Q: What chemical problem does this site on the Nmd3 N-terminal domain-containing protein, from a Candidatus Woesearchaeota archaeon, pose for a nanobody? Here are the sequences, numbered sequentially rather than by an antibody scheme.

Target: MTLYANDQYFEAKLQLRPNNKEVLDFVYAQIENRNDCLIAKEEKLKTGIDLYLTSQKFTQILGRRLKKKFGGIMILSRSLYGVNRMTSKKVYRVTVLFRLEKKDI

Starting binder: QVQLVESGGGLVQAGGSLRLSCTASGRTLSIARGAWFRQAPGKEREFLATVRFLYGITYYMDSVKGRFTISRDKGKNTVYLQMDSLKPEDTAVYYCTAVFLYDLDYKYWGQGTQVTVSS

Structure prediction before any mutation:
Amino acid sequence: MTLYANDQYFEAKLQLRPNNKEVLDFVYAQIENRNDCLIAKEEKLKTGIDLYLTSQKFTQILGRRLKKKFGGIMILSRSLYGVNRMTSKKVYRVTVLFRLEKKDI
Amino acid sequence: QVQLVESGGGLVQAGGSLRLSCTASGRTLSIARGAWFRQAPGKEREFLATVRFLYGITYYMDSVKGRFTISRDKGKNTVYLQMDSLKPEDTAVYYCTAVFLYDLDYKYWGQGTQVTVSS
Repeated sequence: MTLYANDQYFEAKLQLRPNNKEVLDFVYAQIENRNDCLIAKEEKLKTGIDLYLTSQKFTQILGRRLKKKFGGIMILSRSLYGVNRMTSKKVYRVTVLFRLEKKDI
Repeated sequence: QVQLVESGGGLVQAGGSLRLSCTASGRTLSIARGAWFRQAPGKEREFLATVRFLYGITYYMDSVKGRFTISRDKGKNTVYLQMDSLKPEDTAVYYCTAVFLYDLDYKYWGQGTQVTVSS
């Protein structure tokens, strides 16, 4: 069993578009400096990178920090993942898309 | 109860090299992910690099890419940081962190080891 085989423990996805080292460095620094958010899995795509994170709340905060620092577009979506049978509480997954915009000229 | 213990710090001339080690002791849980940070006096803590233990997948910040190499030894439950081409601005306390397999909700921190690079 691998760490990636346990990625069902993530609570959020952060999608970064396009691949950009400065953006990714910022994201890694923001997450790694906390004790309450971990990167469960990374998925590199031709168009960017997806990070699977263990904190819904911080993923949303991070999306806002990305937009503030770099500009661009942030899109938040939430989806029902299931219902906890012990508590009857709904379980959600959050996806934050951050799209870095090209410099205009 | 788990403790992370860093070693390998010290004084070195500019251009020199050091190898830091960080070993988990106590409980038998295996490290899933290790990382290194540093903090210079009067500065904020800086993330440097991380390694996933299973396949050795790494990520480096630009500030250390090409000079520092993070690695791990699963059998020894140890994270390493090889630091080459050291500069005076690398002077800092270096901290390791670890996340353990099947205890993925908590990041453990070492106490730090001093690295001093003289010109």

A: Greasy and charged groups sit side by side, so a binder must cover the first while finding partners for the second. The target's helical face mixes L24 and Y28 with K21, D25 and E32, near a loop bearing L38 and I39 and a strand bearing E42. All structures and binding outcomes here are computed, not measured. Each design is compared with its parent, the best one so far.

Q: Do L54I and I57T leave the binder's predicted affinity intact?

A: It actually increases, and this design becomes the parent. Neither CDR2 position holds a steady target contact before or after. Binder L104 gains packing against target L38, but the contacts don't show how either replacement helps.

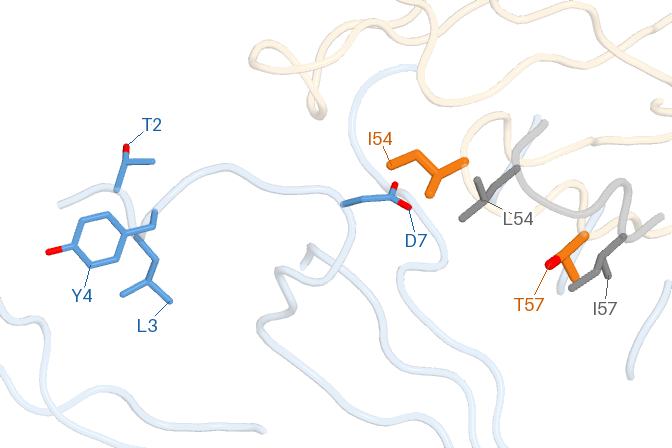
L54I and I57T near target T2, L3, Y4 and D7, with old side chains gray, new ones orange and target residues blue. These views use one predicted model apiece and draw its polar contacts as dashes; a bond that most other predictions lack is treated as absent in the text.

Q: Quick sanity check on D105S: gain, loss, or wash?

A: A large predicted loss. This CDR3 position only grazes target N35 with either side chain, yet the pose shifts. Binder R33 trades packing on target L38 for a salt bridge to E32, while binder Y59 and K107 lose hydrogen bonds to target K21 and the R34 backbone, respectively. The effect seems indirect.

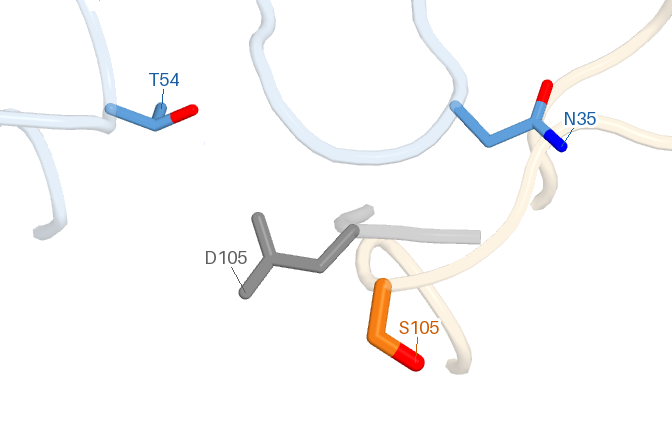
D105S with target N35 and T54.

Q: If A32M and K107F go in, is the complex more or less stable?

A: Much less stable in the model, with no reliable pose. Binder A32 in CDR1 has no steady contact, but K107 in CDR3 forms a salt bridge with target E32 and hydrogen bonds to the E32 and R34 backbone. Phenylalanine can do neither, a likely cause, though the methionine may contribute.

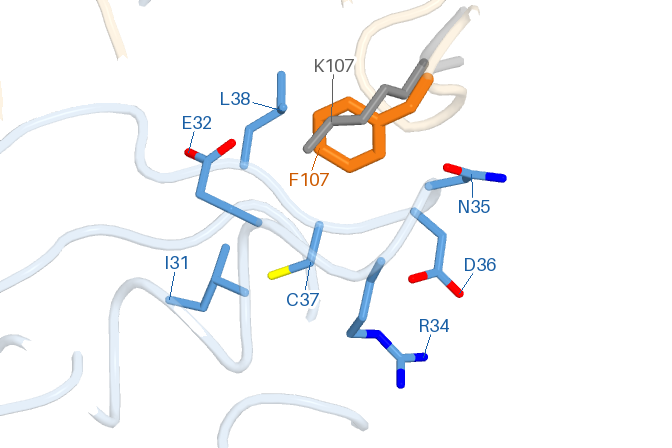
K107F laid onto the parent's pose, beside target E32, R34 and N35.

Q: Does R52N preserve the expected affinity?

A: It improves it, and the replacement is kept. In CDR2, arginine hydrogen bonds to the backbone of target I39 and A40, whereas asparagine keeps the A40 bond and adds one to E42. Binder R45 loses its bond to target N33, but binder R33 gains packing on target I39 and salt bridges to E32 and E42. The shorter, neutral neighbor may give R33 room to reach these acids.

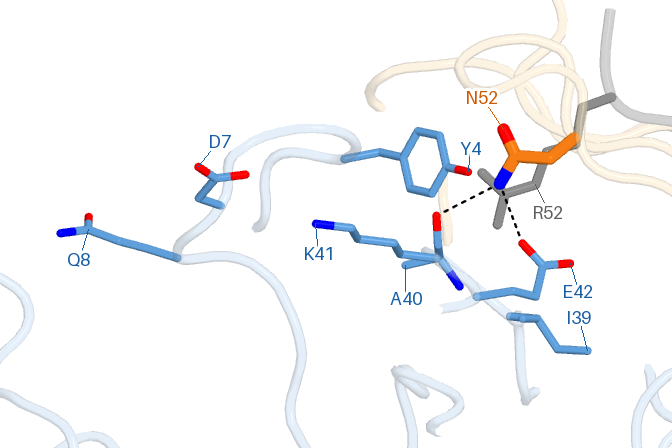
R52N with target I39, A40, K41 and E42.

Q: Y55D, T57I, F100D and D105S together: gain, loss, or wash?

A: A predicted gain, and all four carry forward. In CDR2, position 55 swaps packing on target K41 for an acid near target E42, hardly an obvious benefit. Position 57, isoleucine again, packs against E42 instead of hydrogen bonding to it. In CDR3, position 100 has no steady contact either way, and S105 brushes target N35 and L38. No single replacement earns the credit, but D105S, costly earlier, is tolerated in this setting.

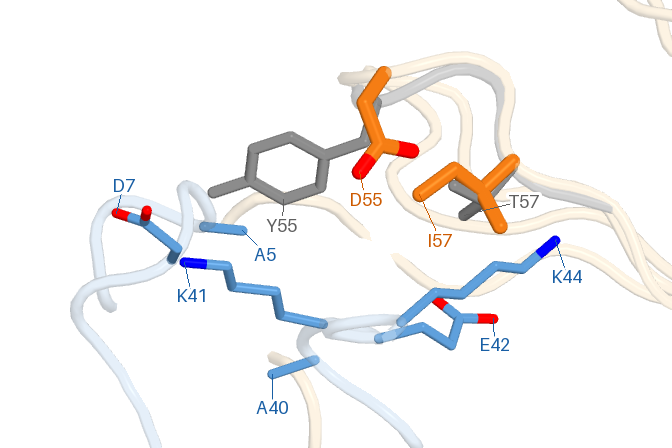
Y55D and T57I near target K41, E42 and K44.

Q: With A35L, I57L, Y59N and S105G, is the complex more or less stable?

A: Far less stable by prediction, and no convincing pose emerges. The parent's Y59, in CDR2, lies against target L24, D25 and Y28 and hydrogen bonds to K21 and D25. Asparagine lacks that reach and surface. Binder A35 and S105 touch only lightly and I57 packs on target E42, so Y59N is the main suspect, though unproven.

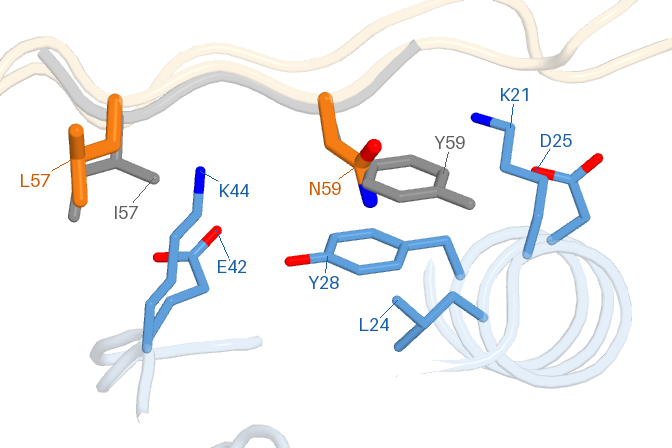
Y59N and I57L laid onto the parent's pose, with target K21, D25, Y28 and E42.

Q: Do R33L and T50I leave predicted affinity intact?

A: No, it drops sharply and the pose moves. In CDR1, arginine pairs with target E42, packs on I39 and bonds to its backbone, while leucine only packs on target L3. In CDR2, I50 still rests on target Y28 and E32 but lacks threonine's hydrogen bond to E32. Both replacements remove partners for target acids, which plausibly explains the drop.

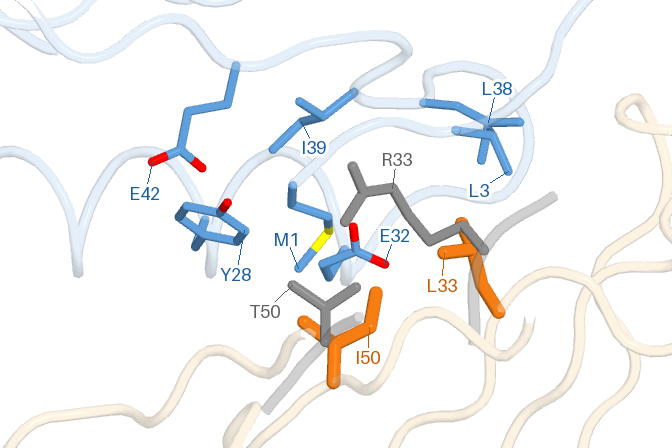
R33L and T50I with target L3, Y28, E32, I39 and E42.

Q: Quick check on V99T and D103N: gain, loss, or wash?

A: A heavy computed loss, with no trustworthy pose. In the parent's CDR3, V99 packs on target L38 and D103 just reaches target M1. Threonine has valine's shape but would put a hydroxyl against a hydrophobic partner. That may be the cost, though the lost charge at 103 can't be excluded.

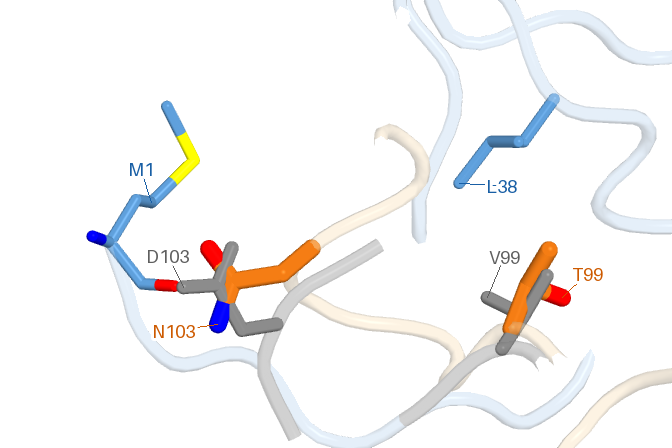
V99T and D103N laid onto the parent's pose, with target M1 and L38.

Q: Would I57G and Y102N make the complex more or less stable?

A: About equally stable in the model, so the parent stays. Glycine gives up the packing on target E42, and asparagine loses tyrosine's faint touch on target M1 and L3. Binder N52 also loses its bond to target A40, while binder D55 is no longer close to target E42. These contacts look dispensable, unless the changes offset each other.

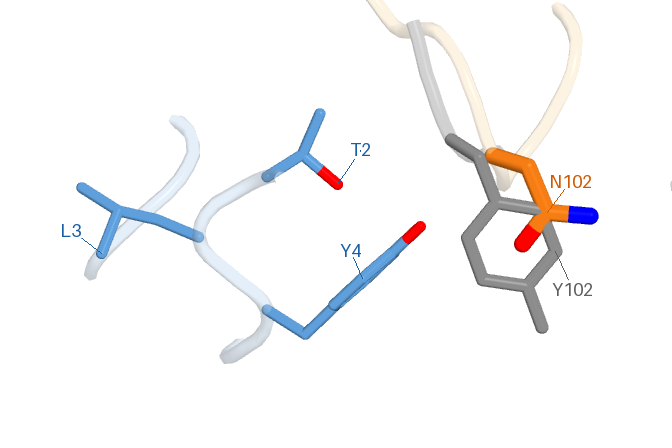
Y102N near target T2, L3 and Y4.

Q: Does T50H leave the expected affinity intact?

A: No, it drops. Histidine keeps the hydrogen bond to target E32 but loses threonine's packing on Y28 and E32, and the bond from binder N52 to target A40 goes too. A hydrogen bond alone seems insufficient here, where a small side chain can also fit snugly.

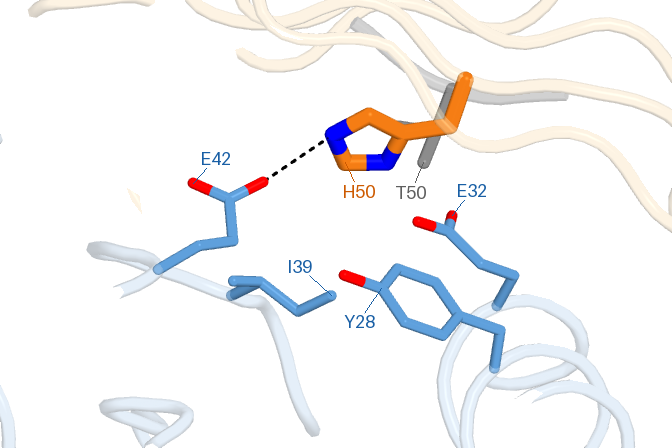
T50H with target Y28, E32, I39 and E42.

Q: And Y59D: gain, loss, or wash?

A: A predicted loss. Aspartate still touches target Y28, but forfeits the hydrogen bonds to K21 and D25 and the packing on L24 and D25. It also sets a negative charge beside target D25. Binder D62 gains a salt bridge to target K21 but crowds D25 with like charge too, and apparently can't compensate.

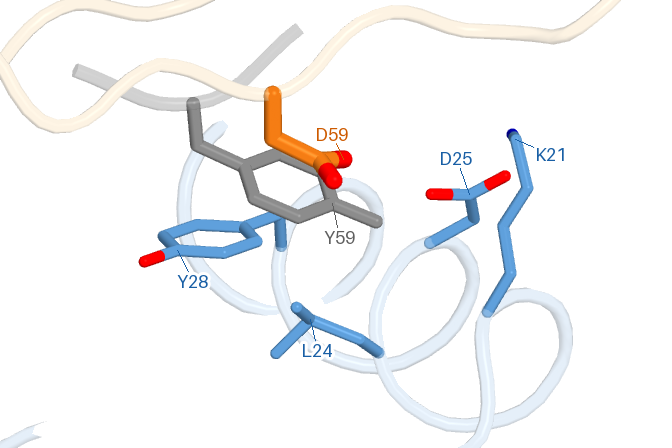
Y59D with target K21, L24, D25 and Y28.

Q: If T50M, I57V, V99L and S105A go in, is the complex more or less stable?

A: Much less stable, the model says. M50 packs on target Y28 and E42, abandoning E32, and V57 only skims target E42 and K44. L99 still packs on target L38, and A105 remains marginal. Losing the threonine's hold on target E32 fits the other results at 50, but four replacements share the blame.

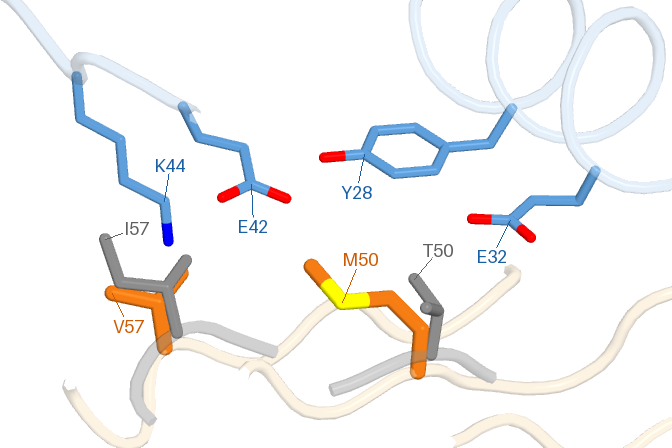
T50M and I57V with target Y28, E32, E42 and K44.

Q: Does predicted affinity survive R33E, A35V, I57L and L104D?

A: No, it falls steeply, and the binder finds no dependable pose. Glutamate at 33 would face target E42 with repulsion in place of a salt bridge. Aspartate at 104 removes a CDR3 leucine that packs on target Y9. Either could be damaging, and the milder changes beside target E32 and E42, at binder 35 and 57, can't be judged separately.

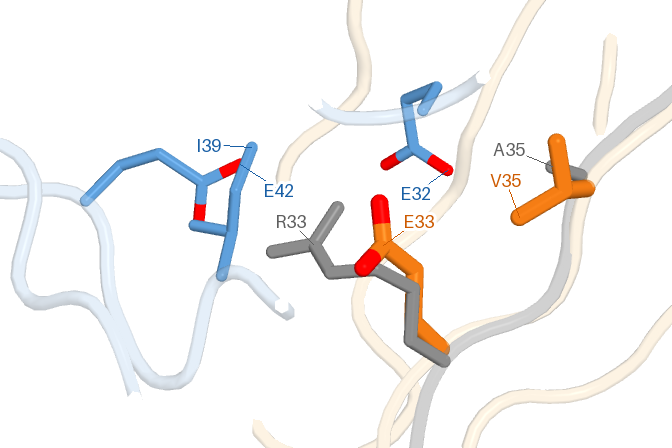
R33E and A35V laid onto the parent's pose, with target E32, I39 and E42.

Q: Sanity check on Y102R: gain, loss, or wash?

A: A computed wash, so it isn't kept. Tyrosine scarcely meets target M1 and L3, and arginine makes no steady contact. Elsewhere, the backbone of binder T58 bonds to target K44 and binder Y59 packs on target K21, without net benefit. Position 102 appears peripheral.

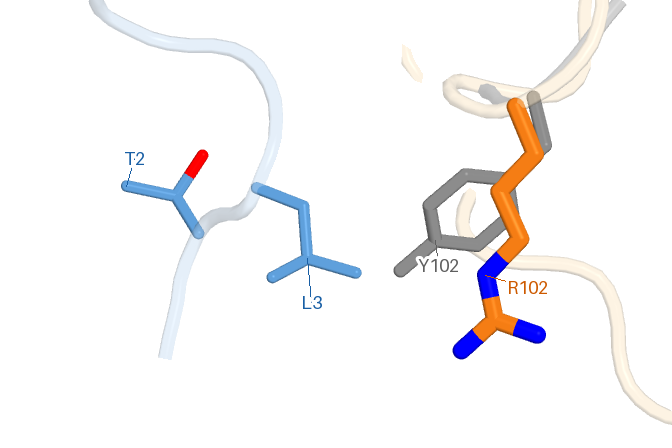
Y102R near target T2 and L3.

Q: With D55F, V99T, L101R and Y102N, is the complex more or less stable?

A: Far less stable as modelled, with no credible pose. Phenylalanine removes an acid near target E42, and Y102N is tolerated in an earlier design. Suspicion falls more on V99T and L101R, which make polar the CDR3 residues packing on target L38 and A5, respectively. Neither is isolated.

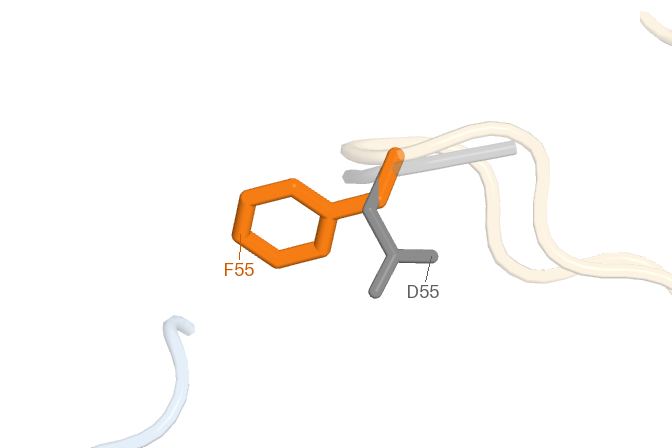
D55F laid onto the parent's pose, with no target residue close enough to draw.

Q: Do I54M and Y102F leave the expected affinity intact?

A: Yes, it is about the same, and the parent stays. Binder I54 grazes target A5 and Y102 grazes target M1 and L3, while neither new side chain makes steady contact. There is apparently little to lose at either position.

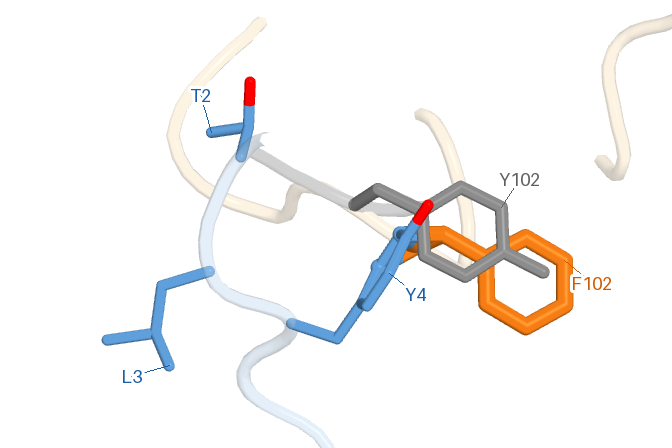
Y102F near target T2, L3 and Y4.

Q: Which design comes out best?

A: The one carrying R52N, L54I, Y55D, F100D and D105S, with position 57 back at isoleucine. It is predicted to bind far better than the start, with a confidently modelled interface.

Final binder: QVQLVESGGGLVQAGGSLRLSCTASGRTLSIARGAWFRQAPGKEREFLATVNFIDGITYYMDSVKGRFTISRDKGKNTVYLQMDSLKPEDTAVYYCTAVDLYDLSYKYWGQGTQVTVSS

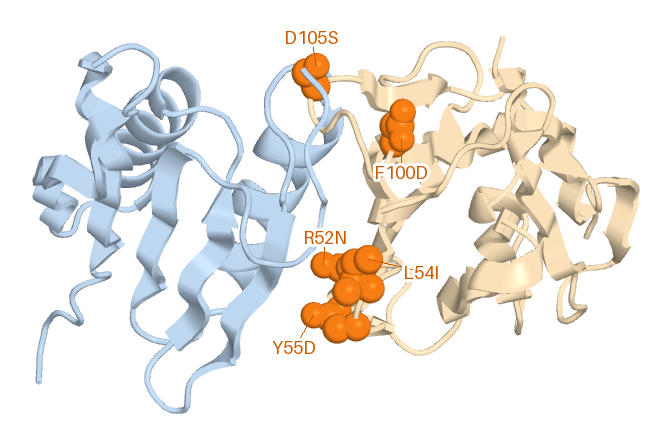
The final complex, target pale blue and binder pale orange, with side chains that differ from the start as orange spheres.

Q: What does this target want from a binder?

A: On the helical face, the predictions favor tyrosine at binder 59, spanning target K21 to Y28, and a small hydrogen-bonding threonine at 50, against target Y28 and E32. Framework F37 and F47 add packing there, though neither is varied. At 52, asparagine is favored over arginine.

With less certainty, since the replacements come in groups, they favor positive partners for the target's acids, binder R33 for E42 and K107 for E32. The same caution applies to hydrophobic binder V99, L101 and L104, against target L38, A5 and Y9. Binder 102 tolerates varied side chains, and 54 and 57 allow some latitude.

The predictions argue against an acid at 59, bulk at 50, removing the positive charge at 33 or 107, and polar groups at the hydrophobic CDR3 contacts.